# Editing a nanobody against a bacteriocin-protection protein

An arginine sits beside two tyrosines on a helical stretch of the target, a bacteriocin-protection protein from Phenylobacterium sp.

Target sequence: MPRDELPLLTFADADSLRRWLEEQGETSPGAWLRFAKEGAPEPTVSKSDAIDCALAYGWVDGQLGGLDAHYFKTRFSPRRPKSAWSQINCQKVEQLEQAGRLHPRGRAQVDQAKADGRWAAAYAGQSKAAPDADLEAALDAEPAARALFDALDSANRYAILYRAHQARTPEKRAAKIAELVDMLSRGDTIHPRRAKRSS

Starting nanobody (VHH): QVQLQESGGGLVQPGGSLRLSCAASGDISRYEEMGWYRQSPGKQRELVATIFYGGITYHVYSVKGRFTISRENAKNAWYLQMNSLKPEDTGVYYCHADDFSLKKSWGQGTQVTVSS

Predicted structure:
């Protein structure tokens, strides 16, 4: 298939996705996965379970996209060899390992990130993993929000990125991003920013 | 209205351990983020650790490796295991939660004192 025309795939459950990743994950350049919204006529694997399966096999989630009233899609692809790790994904992978669910392909990606410093940088809050394009665009549209976001401490930055990441559907994600950007434009943060040291 | 209640504070020697509990009067699946703040004497309330709806955690640098946040959805509770306690950990510890609309709820606080 042409690289810019990734297939749209649907999996009924986590087991069917895992089997696909086992069989096709080392040769596929990526896929759009279709997910059911509440009330869809046919169920699918949840986005949350799909992310776990992908991480277990050295794949990552990416761009959300709309489809119709009942379904949405998310792009999944193999992690590129030197891409930055987020602390969110580091924690998810550690949880998978503790549960015995980390596949050797996923472990190889972790080992490489540990060997070249990307893992430590993620936990130190020094990762260069950028916010997704939709959050970046919303911040750029609101100069006060952009300025505050760029100055956030790691606790507040982490909370904002995770809340946007956790939104299930494109509609819920857009609403969450708007809420967070509006909060920032008012000068508010999720957690109190660290107070200055007293002299 | 959901209420939050802390327990498990007390007096402990340096190097000791405590486990704080936060009990919610309602279903904690309604919260986007749950966690713990502390307020040391003469200082502002500061974040200690949080756990998000999806189970991912965050610990501030000063407690990383010593404190662990966890939760039990079935008991509508979350916890802070505090090991290797230091005198600078002394303060009033508050559990907190945010719902999915950024509305905050707070507990009343439990005292932790780390002293020889």
């Amino acid at each position: 298939m042409p690289r810019d025309e990734l297939p749209l795939l649907t999996f009924a459950d986590a087991d069917s996705l895992r089997r696909w990743l086992e069989e096709q994950g080392e040769t596929s350049p990526g896929a759009w996965l279709r997910f059911a919204k509440e009330g869809a006529p046919e169920p699918t694997v949840s986005k949350s379970d799909a992310i776990d399966c992908a991480l277990a096999y050295g794949w990552v989630d990416g761009q959300l996209g709309g489809l119709d009233a009942h379904y949405f899609k998310t792009r999944f692809s193999p992690r590129r060899p030197k891409s930055a790790w987020s602390q969110i994904n580091c924690q998810k992978v550690e949880q998978l390992e503790q549960a015995g669910r980390l596949h050797p392909r996923g472990r190889a990606q972790v080992d490489q990130a540990k060997a070249d410093g990307r893992w430590a940088a993620a936990y130190a809050g020094q990762s260069k993993a950028a916010p997704d394009a939709d959050l970046e665009a919303a911040l750029d549209a609101e100069p006060a929000a952009r300025a505050l976001f760029d100055a956030l401490d790691s606790a507040n930055r982490y909370a904002i990125l995770y809340r946007a990441h956790q939104a299930r559907t494109p509609e819920k994600r857009a609403a969450k991003i708007a809420e967070l950007v509006d909060m920032l434009s008012r000068g508010d943060t999720i957690h109190p920013r660290r107070a200055k040291r007293s002299s | 209205q959901v209420q939050l209640q802390e327990s498990g504070g007390g007096l402990v020697q340096p190097g000791g351990s405590l486990r704080l509990s936060c009990a919610a009067s309602g279903d904690i699946s309604r919260y986007e983020e749950m966690g713990w703040y502390r307020q040391s004497p003469g200082k502002q309330r500061e974040l200690v650790a949080t756990i998000f709806y999806g189970g991912i955690t965050y610990h501030v640098y000063s407690v990383k490796g010593r404190f662990t946040i966890s939760r039990e959805n079935a008991k509508n509770a979350w916890y802070l295991q505090m090991n290797s306690l230091k005198p600078e950990d002394t303060g009033v510890y508050y559990c907190h939660a945010d719902d999915f609309s950024l509305k905050k709820s707070w507990g009343q606080g439990t005292q932790v004192t780390v002293s020889s």

All structures and outcomes here are predictions, with no binding measurements behind them. Numbering runs sequentially along each chain rather than by an antibody scheme. Edited residues belong to the binder, and the partners they touch belong to the target. Each variant is built from and compared with the current lead, initially the starting nanobody.

## Variant 1

Q: In CDR2, I56 rests against Q91, K92, Y158 and Y162, T57 hydrogen-bonds to Q91 and Y158, and Y58 lies on S154, A155 and Y158. How does I56W+T57Q+Y58Q fare?

A: It comes out behind in the prediction, without a reliable pose. Reshaping three adjacent contact residues may spoil the loop's fit.

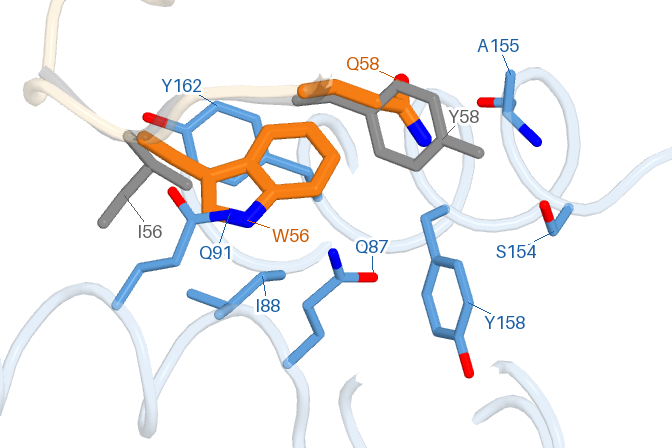
I56W and Y58Q near target Q91, A155 and Y158, with old side chains gray, new ones orange and target residues blue. Here and below, any dashes link polar atoms that lie close in one sampled model; the description keeps to bonds found in a majority of the models.

## Variant 2

Q: G54 in CDR2 grazes Y162 and Q166, while L102 in CDR3 leans on E179. What does G54S+L102T do?

A: It gives a far poorer predicted binder. No dependable pose emerges to show which edit is responsible.

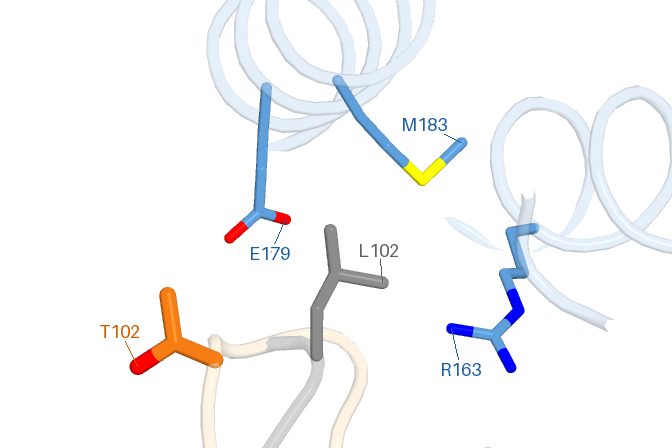
L102T, laid onto the earlier pose, near target R163, E179 and M183.

## Variant 3

Q: I56 touches Q91, K92, Y158 and Y162, and D98 in CDR3 forms a salt bridge with R163. What follows from I56Y+D98I?

A: The variant comes out ahead in the prediction and becomes the current lead. Y56 sits against I88, Q91, K92 and Y162 and hydrogen-bonds to K92, while I98 only brushes R163, I190 and H191. Tyrosine's ring and hydroxyl may suit this partly polar patch, though neither edit is tested alone.

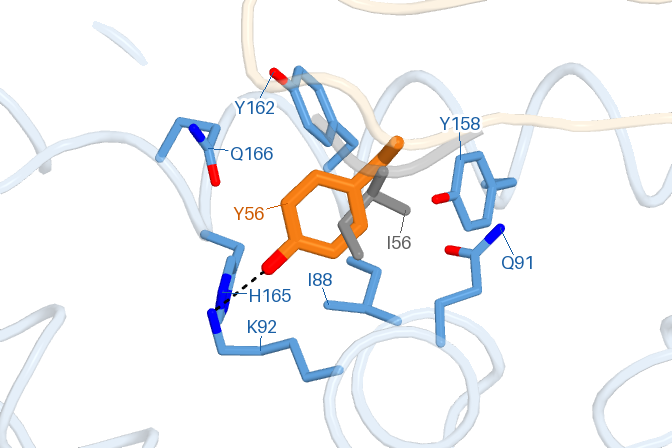
I56Y among target I88, Q91, K92 and Y162.

## Variant 4

Q: E32 in CDR1 makes a salt bridge with R163. How does E32F compare?

A: It falls far behind in the prediction. Losing the charge pair may be costly in this particular sequence, but no trustworthy pose is available to confirm that.

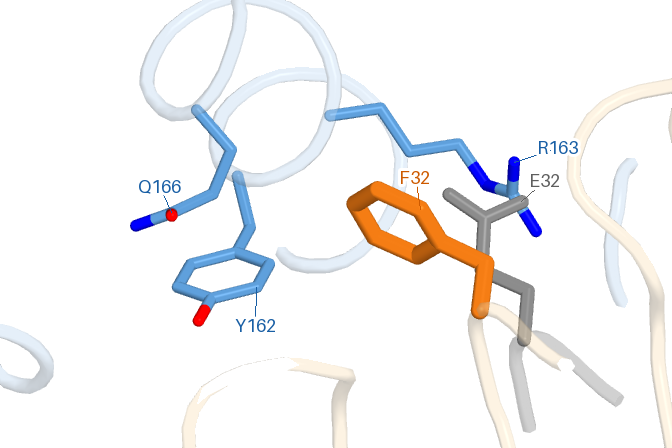
E32F beside target Y162, R163 and Q166.

## Variant 5

Q: G54 now hydrogen-bonds to Y162 through its backbone. What is the effect of G54D?

A: The result is a better predicted binder and the new current lead. D54 hydrogen-bonds to both Y162 and Q166, and binder Y56 gains a hydrogen bond to target D52. The short carboxylate, a good acceptor, probably helps anchor CDR2.

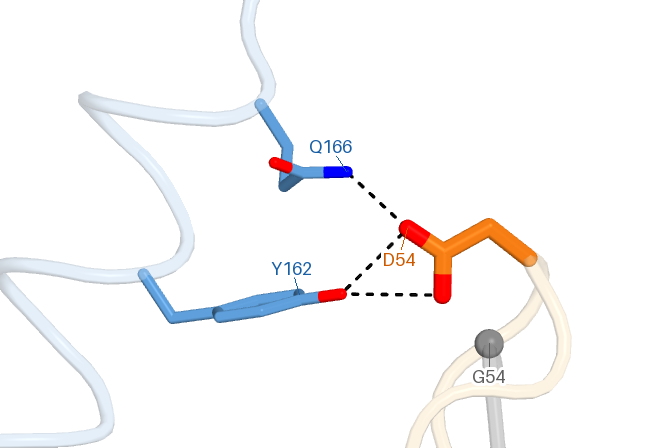
G54D with target Y162 and Q166.

## Variant 6

Q: F100 in CDR3 only skims K176 and E179. Where does F100H land?

A: It lands behind in the prediction. H100 skims the same pair, and binder E33 regains a hydrogen bond to target H191, so the contacts do not explain the loss.

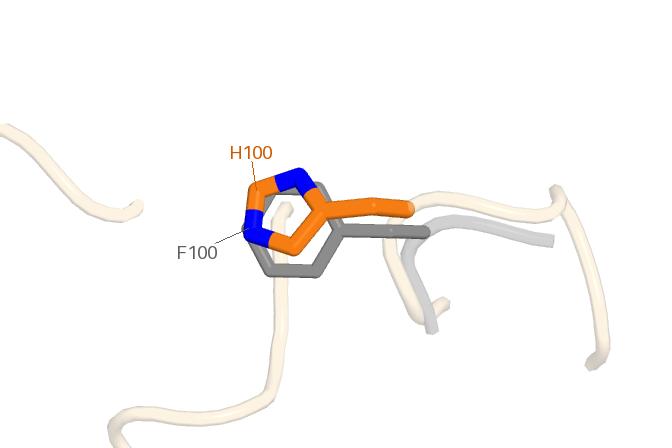
F100H, with no target residue close enough to draw.

## Variant 7

Q: Y56 hydrogen-bonds to target D52. In CDR3, L102 rests on R163 and I190, and K104 bonds to the backbone of T189 and I190. What happens with Y56F+L102Q+K104D?

A: Predicted binding is much poorer. F56 still packs but lacks the hydroxyl, while Q102 and D104 make only glancing contact. Lost hydrogen bonds in both loops plausibly contribute, since aspartate cannot replace lysine as a donor to backbone carbonyls.

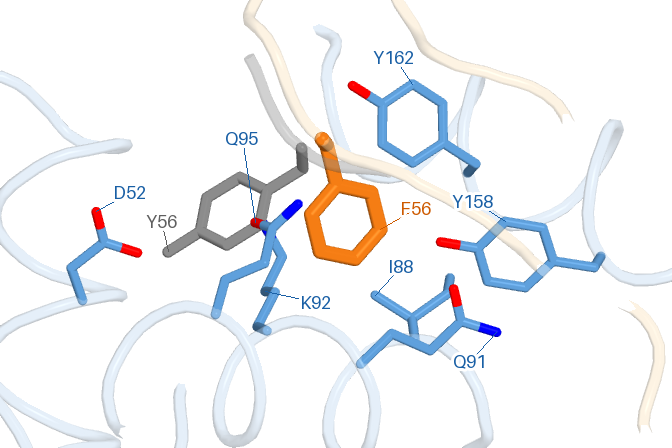
Y56F near target D52, K92, Q95 and Y162.

## Variant 8

Q: In CDR2, F52 lies against Y158 and Y162, and H59 hardly reaches Q91. How does F52W+H59Y do?

A: It comes out about level in the prediction and is not kept. W52 contacts A159, Y162 and R163, and the Y59 backbone bonds to Q91. The new contacts may simply offset the one lost with Y158.

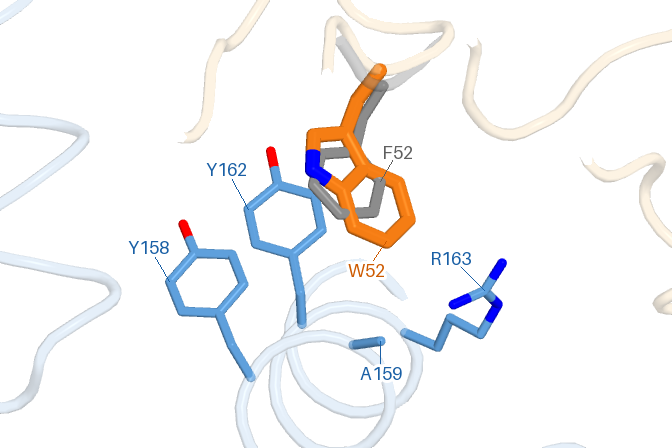
F52W beside target Y158, A159, Y162 and R163.

## Variant 9

Q: In CDR2, Y53 grazes Q166, Y56 bonds to target D52, and Y58 rests on A155 and Y158. What comes of Y53F+Y56I+Y58F?

A: This is a poorer predicted binder. F53 brushes Y162, I56 meets I88, Q91 and Y162, and F58 adds contacts with Q126 and S154. The bond to target D52 disappears, as do binder T57's bonds to Q95, and new bonds elsewhere apparently do not compensate.

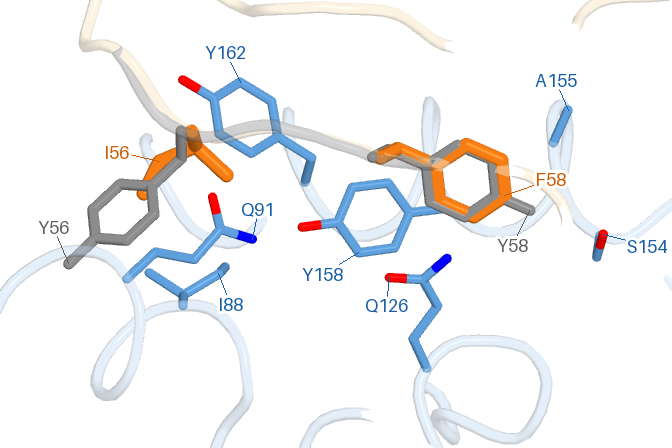
Y56I and Y58F near target I88, Q91 and Y158, with the old binder laid onto the new pose.

## Variant 10

Q: Y58 sits against A155 and Y158. How does Y58I fare alone?

A: It comes out far behind in the prediction. I58 keeps both partners and adds A159, but binder F52 leaves target Y158 and binder Y56 leaves target D52. The flat ring may position its neighbours in a way that branched isoleucine cannot.

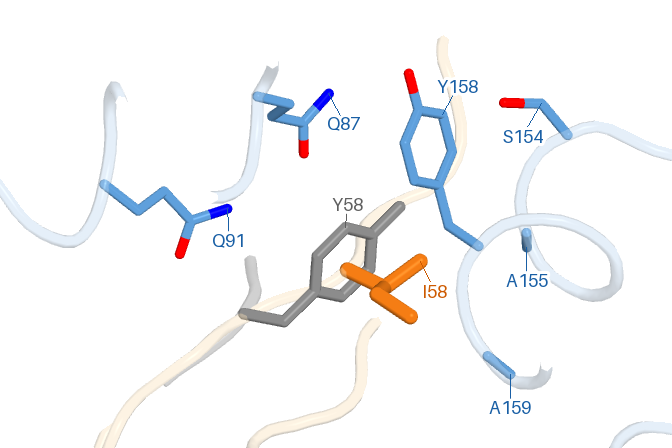
Y58I near target A155, Y158 and A159.

## Variant 11

Q: D54 hydrogen-bonds to Y162 and Q166. What does D54Q change?

A: It makes a much poorer predicted binder. The pose shifts, Q54 bonds to Y162 through its backbone and merely rests on Q166, and binder Y56 loses target D52. The longer, neutral side chain seems unable to reproduce aspartate's bonding geometry.

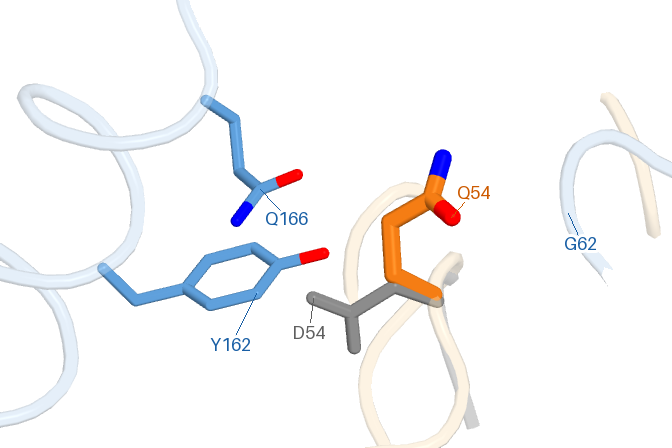
D54Q near target Y162 and Q166, with the old binder laid onto the new pose.

## Variant 12

Q: Y53 lightly touches Q166, F100 skims K176 and E179, and L102 lies on R163 and I190. How does Y53R+F100L+L102D compare?

A: The prediction puts it far behind. R53 and L100 find no lasting partner, D102 scarcely reaches R163, and binder E32 loses its salt bridge. Removing leucine's nonpolar packing may contribute, but the edits cannot be separated.

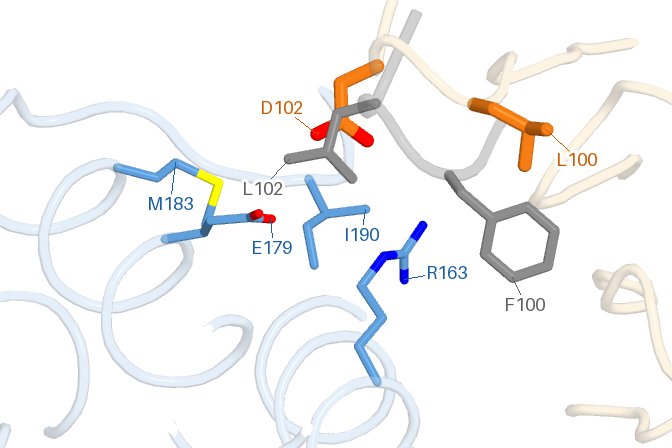
L102D and F100L near target R163, E179 and I190.

## Variant 13

Q: E32 pairs with R163, T57 hydrogen-bonds to Q95, and Y58 contacts A155 and Y158. What results from E32R+T57I+Y58F?

A: A far poorer predicted binder results, with no reliable placement. R32 may repel target R163, and isoleucine lacks threonine's hydrogen-bonding hydroxyl, though neither cause is isolated.

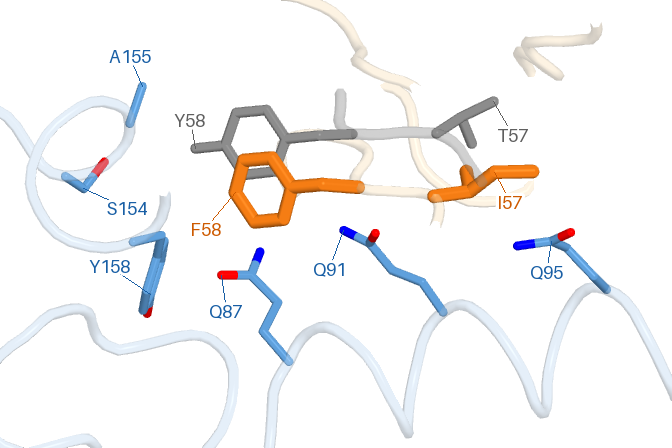
Y58F and T57I near target Q95, A155 and Y158.

## Variant 14

Q: F52 touches Y158 and Y162, the G55 backbone bonds to Q95, and Y56 bonds to target D52. How does F52L+G55Y+Y56L, all in CDR2, perform?

A: It trails far behind in the prediction. L52 keeps only Y162, Y55 reaches S48 and bonds to Q166, and L56 meets I88 and Y162. Binder D54 loses both hydrogen bonds, suggesting a disrupted polar network.

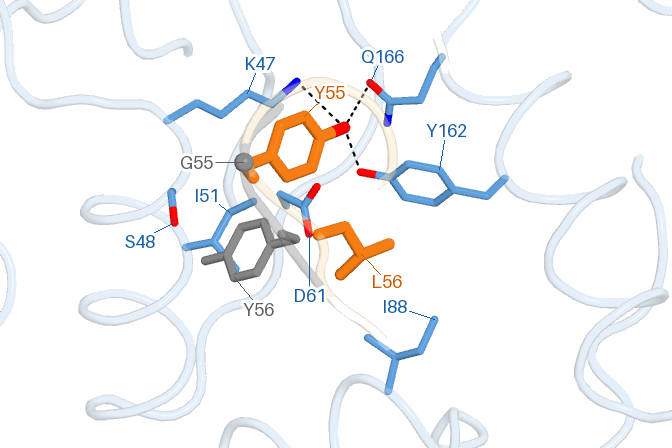
Y56L and G55Y near target S48, I88, Y162 and Q166, with the old binder laid onto the new pose.

## Variant 15

Q: Y31 in CDR1 has no stable partner, E32 pairs with R163, and F100 skims K176 and E179. What does Y31F+E32F+F100H do?

A: It comes out ahead in the prediction and becomes the current lead. F31 still lacks a partner, F32 lies against Y162 and R163, and the H100 backbone bonds to K176. Binder E33 and Y53 gain hydrogen bonds to target H191 and Q166, respectively.

E32F and F100H each lost alone, so context appears to matter. With CDR2 now anchored by D54, aromatic packing may be able to replace the salt bridge, but no single edit can take the credit.

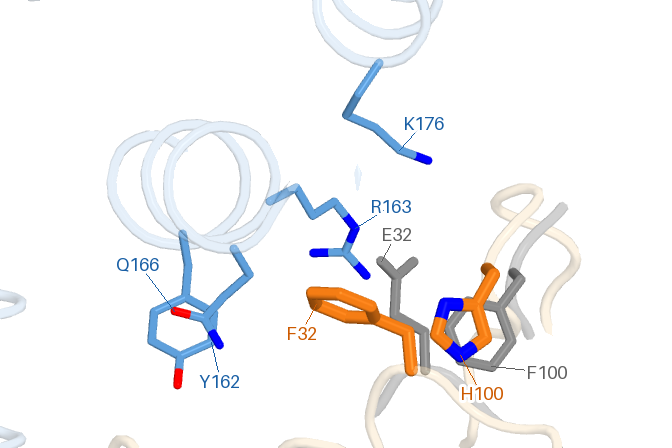
E32F and F100H with target Y162, R163 and K176.

## Variant 16

Q: Y56 bonds to target D52 and touches K92 and Q95, while Y58 rests on A155 and Y158. Where does Y56F+Y58I land?

A: It is a much poorer predicted binder. The pose shifts, F56 moves to Y158 and Y162, I58 retains only Y158, and binder T57 loses its bonds to Q95. The two binder tyrosines probably help keep CDR2 in register.

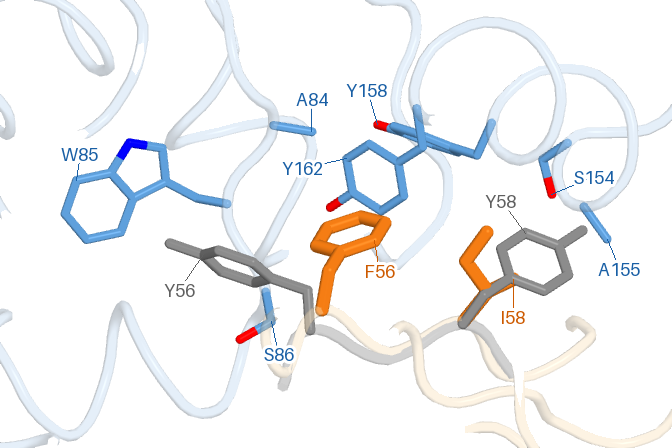
Y56F and Y58I near target A155, Y158 and Y162, with the old binder laid onto the new pose.

## The final design

Variant 15 is the best overall and a far better predicted binder than the start. It carries Y31F+E32F+G54D+I56Y+D98I+F100H, and its interface is modelled with confidence.

Final sequence: QVQLQESGGGLVQPGGSLRLSCAASGDISRFFEMGWYRQSPGKQRELVATIFYDGYTYHVYSVKGRFTISRENAKNAWYLQMNSLKPEDTGVYYCHAIDHSLKKSWGQGTQVTVSS

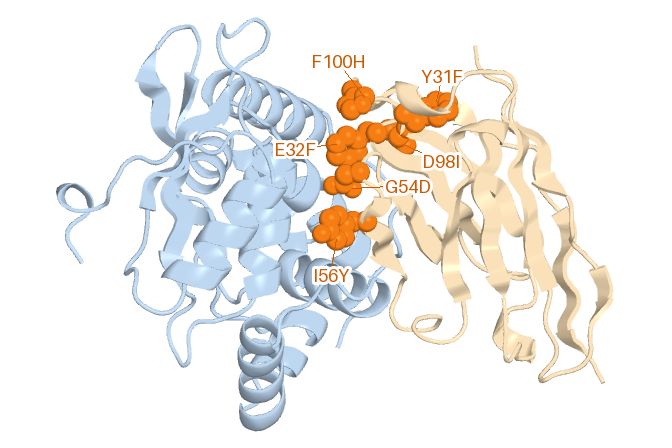
The final complex, with the target pale blue, the binder pale orange and side chains that differ from the start as orange spheres.

## What this target wants

The predictions favor a CDR2 that combines aromatic packing with well-placed hydrogen bonds. That means a short acceptor, aspartate, at 54 for target Y162 and Q166, tyrosine at 56 for target D52, and threonine at 57 for target Q95. Rings at 52 and 58 cover the target helix around Y158. Single edits support the choices at 54 and 58, while the rest are inferred from combinations.

Elsewhere in the final model, binder F32, E33 and L102 meet target R163 with a ring, a negative charge and a nonpolar chain. Framework Y37 and L47 contact target H191, and binder K104 bonds to the neighbouring loop backbone.

The predictions disfavor glutamine at 54 and isoleucine at 58, along with combinations that replace binder Y56, make 102 polar or reverse the charge at 104. They favor F32 and H100 only in combination, so an edit that loses alone may still suit another background.